# Substitutions in a nanobody directed at a YgjP-like metallopeptidase

The target is a YgjP-like metallopeptidase domain-containing protein from Bacillota.

Target sequence: MTLENGDILFYLGEKRILNVIREQRSRAKVKCVLDRILMWVPYEADYAFKRECLEKWYRKEALSLIEEKAGQFAESLAVHFENIRIKDQKSRWGSCSSKGNLNFNWRIIMAPEPVCDYVIIHELCHLIFMDHSVNFWNLVESACPRYQQYKKWLKENGKKLYPF

Starting nanobody, numbered sequentially rather than by an antibody scheme: QVQLQESGGGLVQAGGSLRLSCAASGYDLSTSPVGWYRQAPGKEREFVAAIVGLGITVYADSVKGRFTISRDNAKNTVYLQMNSLKPEDTAVYYCAAYDLRLREFAYWGQGTQVTVSS

Predicted structure:
Amino acid sequence: MTLENGDILFYLGEKRILNVIREQRSRAKVKCVLDRILMWVPYEADYAFKRECLEKWYRKEALSLIEEKAGQFAESLAVHFENIRIKDQKSRWGSCSSKGNLNFNWRIIMAPEPVCDYVIIHELCHLIFMDHSVNFWNLVESACPRYQQYKKWLKENGKKLYPF
Amino acid sequence: QVQLQESGGGLVQAGGSLRLSCAASGYDLSTSPVGWYRQAPGKEREFVAAIVGLGITVYADSVKGRFTISRDNAKNTVYLQMNSLKPEDTAVYYCAAYDLRLREFAYWGQGTQVTVSS
């Protein structure tokens, strides 16, 4: 992907069409309007500049979206987490520390919404069971009945979350 | 100040049923995970069932389909309906309540004995 006009990106599994708007400016601006991601960049912006701007936008959206969803799910589960941190680690989509800090790869917000929700719910379940025992998976299943489909989706489609 | 009191244990024949109750004082059972653990002689305490949040229940595989956890918020009481009891269900059953700040089941009752004879 070269990050040019017409490139297809994803937000909660829904297509977003990239519109690159070149004008006289020093800083980029990124905004989602309907099915479009509008990116205003300097005339001279190269791929590296556009990539950094788009990643910053996705990270900001991910933090906001994941904090809102995690808050709603935590209320449903009657649990408490401390901090949410946004990461770009390829080894895992999320993690939970013993101190209640949640980490998420920002790229999960590109996945279909149920898959994104599954990752968040999975980490919240660690606030009750810190291991991957049968009890942990039973809790995940109770909180997210179709979780096996979403886990499978990530295994089979995780590369689609790396368009850039 | 938090106190949990179990009741309803006893001796029952295999295939029978019992309903355990756990009444709480100094703690609102509707606001945190609450559940049941059990400990058989010579074994470690094991998870049985819990209510997590609003209507989310979780069961150990060994009891799934036979046991049902429920909560009556008006009575500040959680129940464990135990059906199709087996000798291997024989244990002391403990009510446990979760502490949101400690992120663990921190409050425990004294336990109630359940004995299933063949």
């Amino acid at each position: 992907m070269t990050l040019e006009n017409g490139d297809i990106l994803f937000y909660l599994g829904e297509k977003r069409i990239l519109n690159v708007i070149r004008e006289q400016r020093s800083r980029a601006k990124v905004k989602c309007v309907l099915d479009r991601i509008l990116m205003w960049v300097p005339y001279e912006a190269d791929y590296a500049f556009k990539r950094e701007c788009l990643e910053k936008w996705y990270r900001k959206e991910a933090l906001s979206l994941i904090e809102e969803k995690a808050g709603q799910f935590a209320e449903s589960l009657a649990v408490h987490f401390e901090n949410i941190r946004i990461k770009d680690q390829k080894s895992r989509w999320g993690s939970c520390s013993s101190k209640g800090n949640l980490n998420f790869n920002w790229r999960i917000i590109m996945a279909p919404e149920p898959v994104c929700d599954y990752v968040i719910i999975h980490e919240l379940c660690h606030l009750i069971f810190m291991d991957h025992s049968v009890n942990f998976w039973n809790l995940v299943e109770s909180a997210c009945p179709r979780y096996q489909q979403y886990k499978k989706w990530l295994k089979e489609n995780g590369k689609k979350l790396y368009p850039f | 100040q938090v106190q949990l009191q179990e009741s309803g244990g006893g001796l029952v024949q295999a295939g029978g049923s019992l309903r355990l109750s756990c009444a709480a004082s100094g703690y609102d059972l509707s606001t945190s995970p609450v559940g049941w653990y059990r400990q058989a002689p010579g074994k470690e305490r094991e998870f049985v069932a819990a209510i997590v949040g609003l209507g989310i229940t979780v069961y150990a595989d060994s009891v799934k389909g036979r046991f049902t956890i429920s909560r009556d918020n008006a009575k500040n009481t959680v129940y464990l309906q135990m059906n199709s009891l087996k000798p291997e269900d024989t244990a002391v059953y403990y009510c446990a309540a979760y502490d949101l700040r400690l992120r663990e089941f921190a409050y425990w009752g004294q336990g109630t004995q359940v004995t299933v004879s063949s």

All structures and effects described here come from computational prediction, and none has been measured.

## 1. Gly53Asp

The starting nanobody is the first parent, the design against which a variant is judged. Its Gly53, in the binding loop CDR2, shares a backbone hydrogen bond with target Leu77. With aspartate here, the variant is predicted to bind much more weakly, and no reliable complex emerges. Glycine can approach a surface closely and adopt unusual backbone angles, so a charged side chain may crowd the target or strain the loop. Gly53 stays.

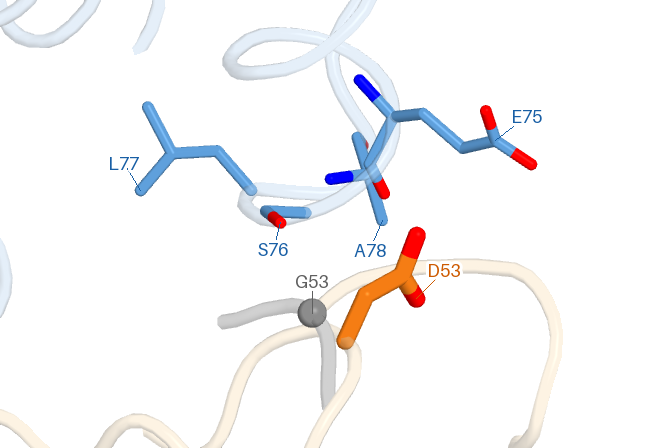
Gly53Asp, overlaid on the parent's pose, with the old residue in gray, the new side chain in orange and target Glu75, Ser76, Leu77 and Ala78 in blue. Throughout, dashed lines are the polar contacts of just the one model drawn; some don't hold up in repeat predictions, and the text doesn't count them.

## 2. Val52Tyr

Tyrosine replaces Val52, a CDR2 residue that rests on a hydrophobic patch formed by target Leu77, Ile128 and Leu139. The predicted effect is strongly negative, and the nanobody cannot be placed with confidence. A rigid ring tipped with a hydroxyl is probably too bulky or too polar for this space. The parent is kept.

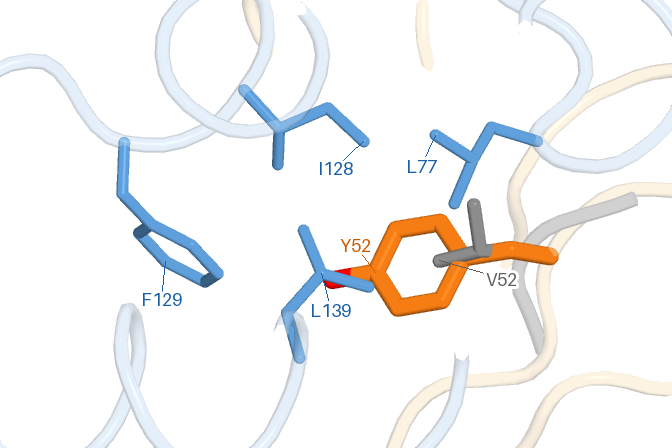
Val52Tyr, with target Leu77, Ile128, Phe129 and Leu139.

## 3. Phe105Leu

Phe105, in CDR3, only grazes target Ile128. Changing it to leucine gives a variant that is predicted to bind far more weakly, with no dependable binding orientation. So faint a contact does not explain the loss. The ring may instead support the shape of CDR3 from within the nanobody, and it is retained.

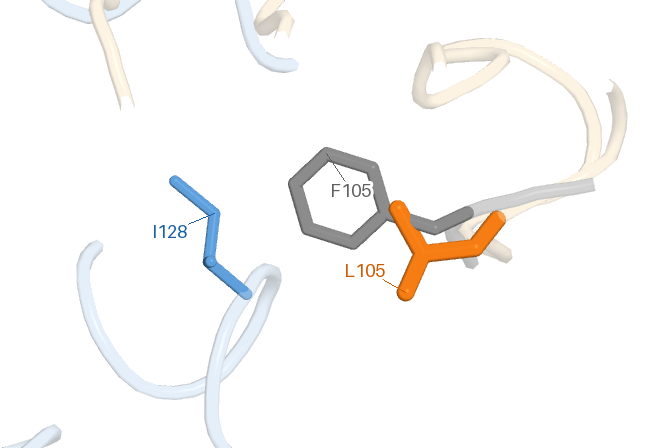
Phe105Leu, overlaid on the parent's pose beside target Ile128.

## 4. Ile56Phe

This substitution puts an aromatic ring in place of CDR2 Ile56, which lies against target Leu77 and Ser142. Predicted binding is essentially unchanged. Phenylalanine keeps those contacts and reaches target Ser76 and Ala143, while nanobody Leu54 settles against target Ser76. The cost of accommodating the ring may cancel the value of the added contact. Ile56 remains.

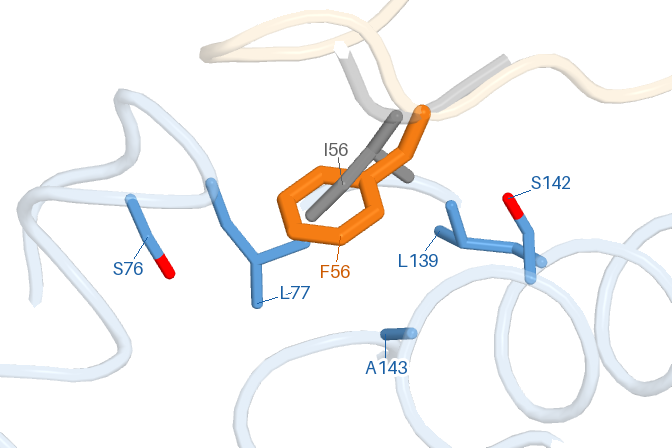
Ile56Phe, with target Ser76, Leu77, Leu139, Ser142 and Ala143.

## 5. Leu54Ser

Leu54 of CDR2, whose backbone hydrogen-bonds to that of target Ser76, becomes a small, polar serine. The variant is predicted to bind more weakly. Serine makes only marginal contact with target Ser76, and nanobody Val52 loses its packing against target Leu139. This suggests that changing the side chain shifts the loop, even though the original bond involves only main-chain atoms. The substitution is dropped.

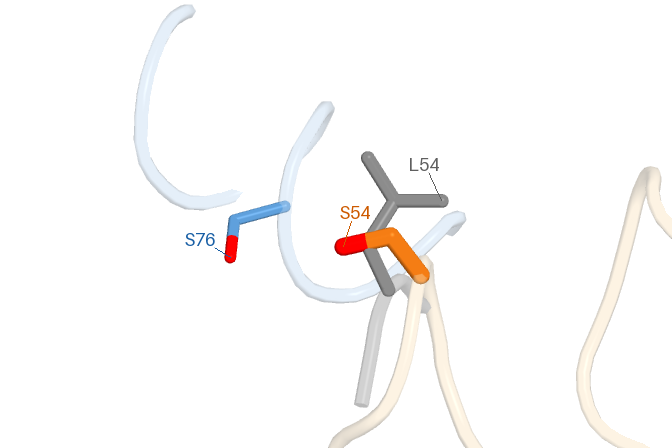
Leu54Ser, with target Ser76.

## 6. Pro33Met

Pro33, in CDR1, lies just within reach of target Leu77, Ala78, Val79 and Ile128. Replacing it with methionine has a negative predicted effect. Methionine does pack against target Ile128, and nanobody Lys64 gains a salt bridge to target Glu141. However, nanobody Val52 loses target Ile128 and Leu139, and nanobody Gly53 loses its hydrogen bond to target Leu77. The longer side chain seems to make its contact at the expense of CDR2. Proline is kept.

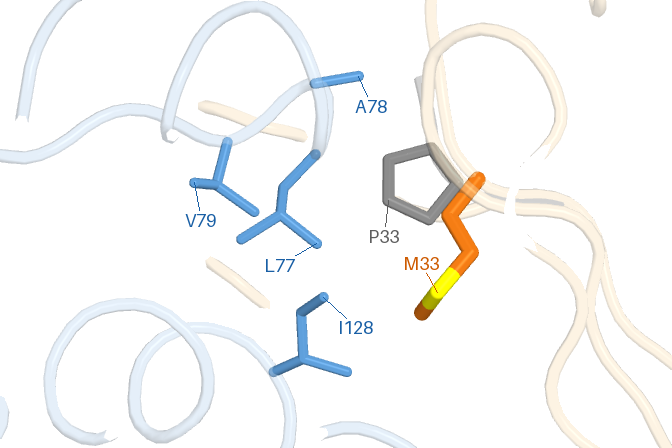
Pro33Met, with target Leu77, Ala78, Val79 and Ile128.

## 7. Leu100Pro

Proline replaces Leu100, a CDR3 residue in contact with target Val79. This variant is predicted to bind more tightly. The contacts do not show why: proline merely brushes target Ala78 and His80, and the bond between nanobody Gly53 and target Leu77 is lost. Because its ring restricts the backbone, proline may hold CDR3 in a shape that suits the target. The variant becomes the parent.

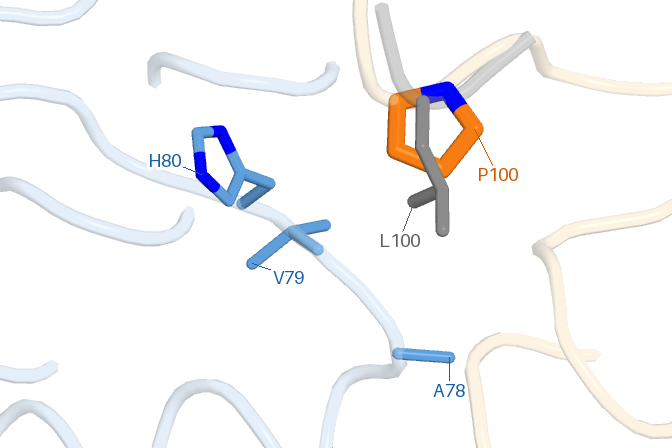
Leu100Pro, with target Ala78, Val79 and His80.

## 8. Ile56Trp

In the new parent, CDR2 Ile56 still touches target Leu77 and Ser142. When it becomes tryptophan, the predicted effect is negative. Tryptophan keeps these contacts, adds target Ser76 and Ala143, and hydrogen-bonds to the backbone of target Ser142, so lost contact is not the explanation. Since phenylalanine is neutral, the larger ring may exceed what the site comfortably holds. Isoleucine stays.

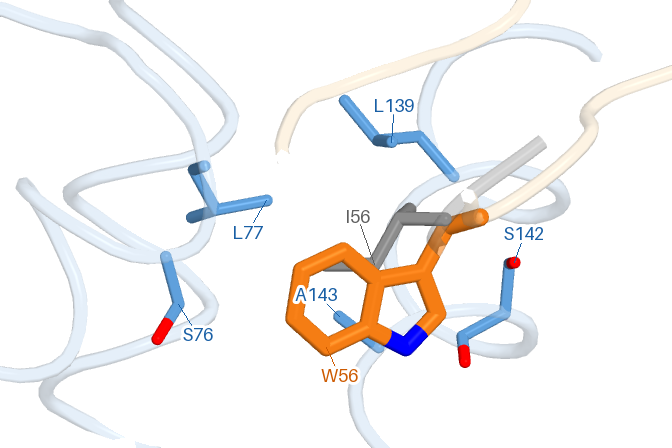
Ile56Trp, with target Ser76, Leu77, Leu139, Ser142 and Ala143.

## 9. Val58His

Histidine is substituted for CDR2 Val58, which sits against Asn138 and Leu139 on a target helix. The variant is predicted to bind much more weakly, and its position on the target is uncertain. A compact, nonpolar valine probably fits this helix face where a larger, polar imidazole cannot. The parent is unchanged.

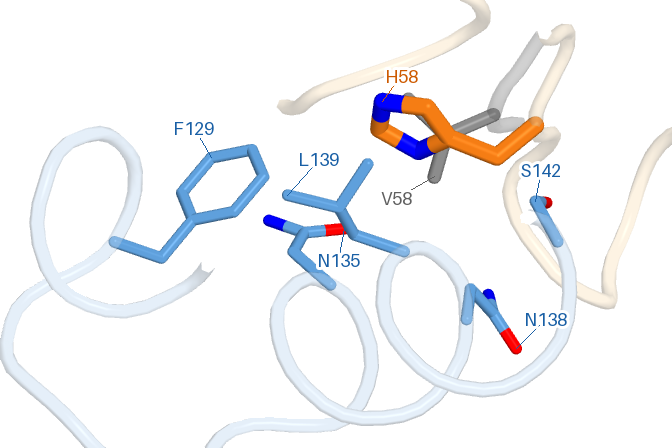
Val58His, with target Phe129, Asn135, Asn138, Leu139 and Ser142.

## 10. Val52Ala

Nanobody Val52, touching target Leu77, Ile128 and Leu139, is trimmed to alanine. The predicted effect is neutral. Alanine reaches only target Leu77, and framework Asp61 loses contact with target Val134. In exchange, nanobody Pro33 meets target Ile128, while target Ser76 gains a backbone hydrogen bond with nanobody Gly53 and packing from nanobody Leu54. These adjustments may compensate for the smaller side chain. Alanine is not carried forward.

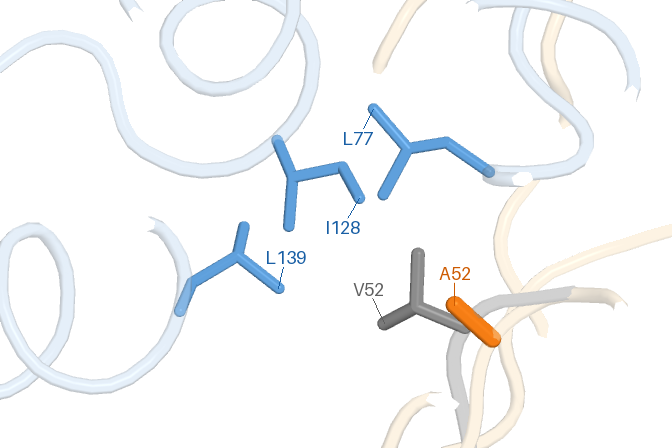
Val52Ala, with target Leu77, Ile128 and Leu139.

## 11. Val52Met

The same valine, on the patch of target Leu77, Ile128 and Leu139, now becomes methionine. The predicted effect is positive. Methionine lies against target Ile128 and Leu139, nanobody Gly53 regains its backbone bond to target Leu77, and nanobody Leu54 packs against target Ser76. Unlike tyrosine, methionine is flexible and nonpolar, so it may fill the patch while letting the loop sit well. Met52 joins Pro100 in the parent.

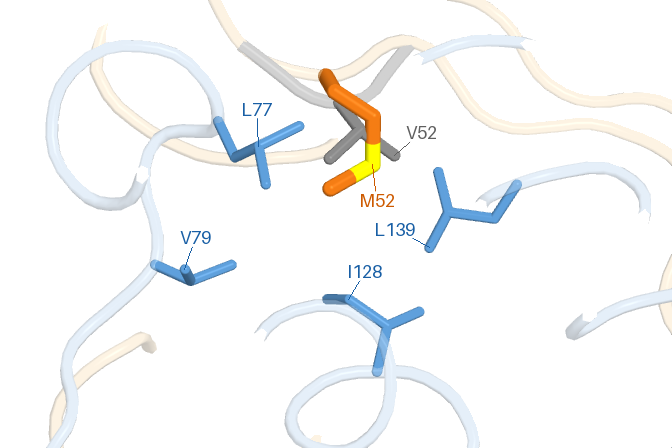
Val52Met, with target Leu77, Val79, Ile128 and Leu139.

## 12. Met52Leu

Leucine takes the place of nanobody Met52, which contacts target Ile128 and Leu139. The variant is predicted to bind about as tightly as the parent. Leucine keeps target Leu139 and trades Ile128 for Leu77, suggesting that nonpolar side chains of this size can cover the patch in different ways. Met52 is retained.

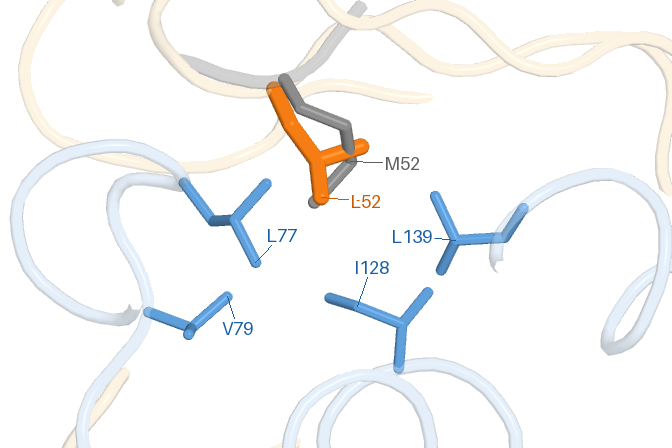
Met52Leu, with target Leu77, Val79, Ile128 and Leu139.

## 13. Leu54Val

CDR2 Leu54, now resting against target Ser76, is shortened to valine. Predicted binding hardly changes. Valine preserves the contact, and nanobody Met52 additionally reaches target Leu77. The full length of leucine appears unnecessary, provided the residue stays against the target, as serine does not. The parent keeps leucine.

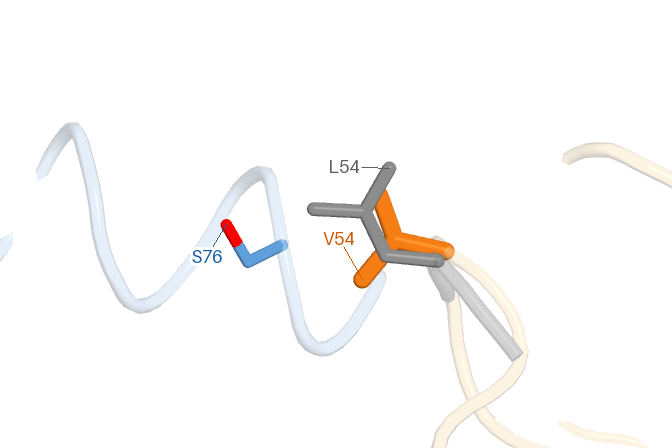
Leu54Val, with target Ser76.

## 14. Pro33Arg

Arginine replaces CDR1 Pro33, which in this parent packs against target Ala78. The predicted effect is strongly negative, leaving no trustworthy model of the complex. A long, charged side chain is probably hard to accommodate among the nearby nonpolar target residues. Together with the methionine result, this points to limited room or a need for proline's rigid backbone. Pro33 stays.

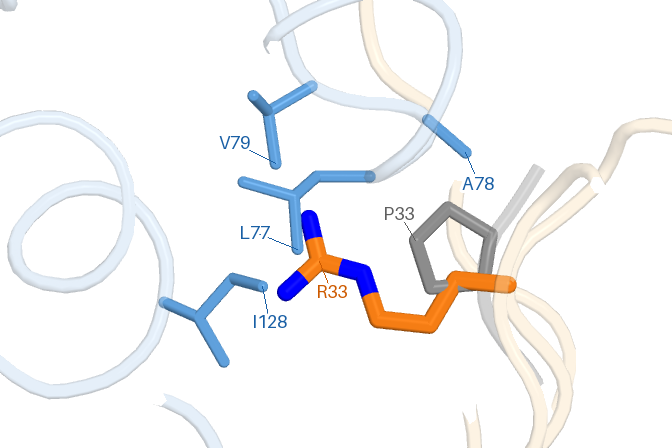
Pro33Arg, with target Leu77, Ala78, Val79 and Ile128.

## 15. Tyr59Ile

Tyr59 of CDR2 hydrogen-bonds through its backbone to target Asn138. With isoleucine in its place, the nanobody is predicted to bind more weakly. The hydrogen bond survives, so the contacts offer no explanation. Tyrosine may help support the stretch of nanobody that runs along the target helix. The substitution is set aside.

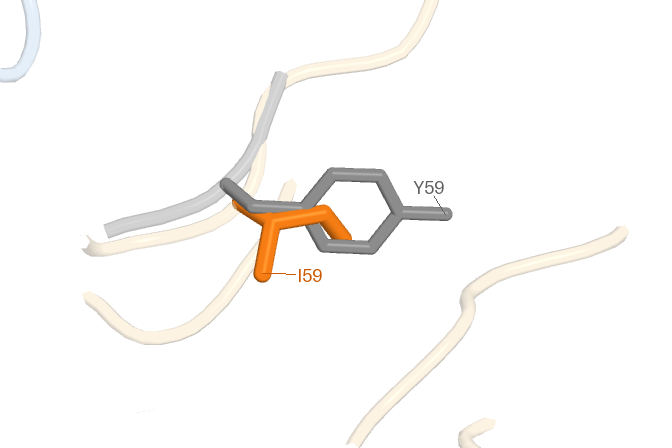
Tyr59Ile, with no target residue near enough to be drawn.

## 16. Leu54Asn

Nanobody Leu54, packed against target Ser76, is exchanged for asparagine, which is similar in size but polar. The variant is predicted to bind more tightly. Asparagine keeps the packing and hydrogen-bonds to target Ser76 through both backbone and side chain. Nanobody Met52 also gains contact with target Leu77, and nanobody Tyr98 with target Val79. The amide probably supplies a polar partner that leucine and valine lack, at a distance serine cannot span. This substitution is kept.

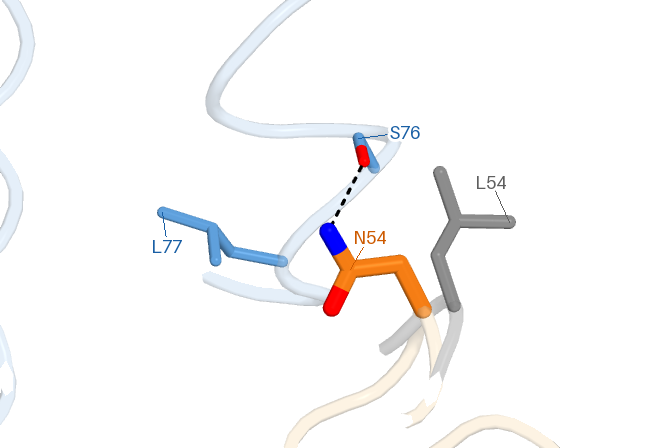
Leu54Asn, with target Ser76 and Leu77.

## The final design

The best design combines Val52Met, Leu54Asn and Leu100Pro. It is predicted to bind much more tightly than the starting nanobody, and its interface is modelled with confidence.

Final sequence: QVQLQESGGGLVQAGGSLRLSCAASGYDLSTSPVGWYRQAPGKEREFVAAIMGNGITVYADSVKGRFTISRDNAKNTVYLQMNSLKPEDTAVYYCAAYDPRLREFAYWGQGTQVTVSS

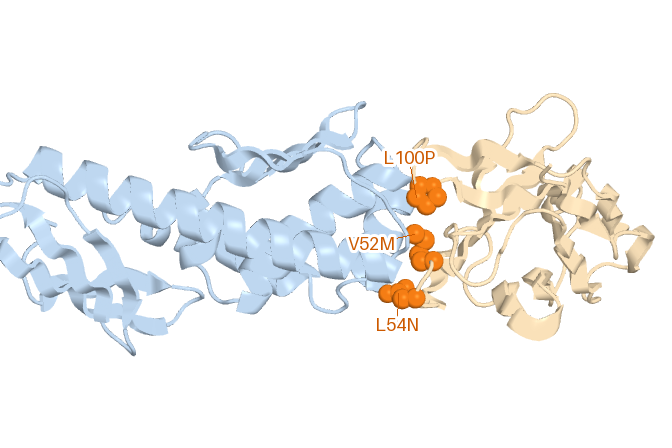
The final complex, with the target in pale blue, the nanobody in pale orange and the substituted side chains Met52, Asn54 and Pro100 as orange spheres.

## What this target wants from a binder

CDR2 carries much of the modelled interface. At position 52, the predictions favor a medium-sized nonpolar side chain, methionine or leucine, on the patch of target Leu77, Ile128 and Leu139. They favor glycine at 53 and asparagine at 54, which hydrogen-bond to target Leu77 and Ser76. Along the target helix bearing Asn138, Leu139 and Ser142, they favor valine at 58 and isoleucine or phenylalanine at 56.

In CDR3, proline is preferred to leucine at 100, beside target Ala78 and Val79. Nanobody Tyr98 contacts target Val79, Leu127 and Ile128, and nanobody Arg103 forms a salt bridge with target Glu82. From the framework, Phe47 rests on target Phe129 and Asn135, while Asp61 and Lys64 hydrogen-bond to target Asn138. Apart from position 100, these residues are never varied, so their preferences remain untested.

The predictions disfavor long side chains at nanobody position 33, tyrosine at 52, aspartate at 53, serine at 54, tryptophan at 56 and histidine at 58. They also favor keeping the nanobody's aromatic Tyr59 and Phe105, although these side chains make little or no contact with the target.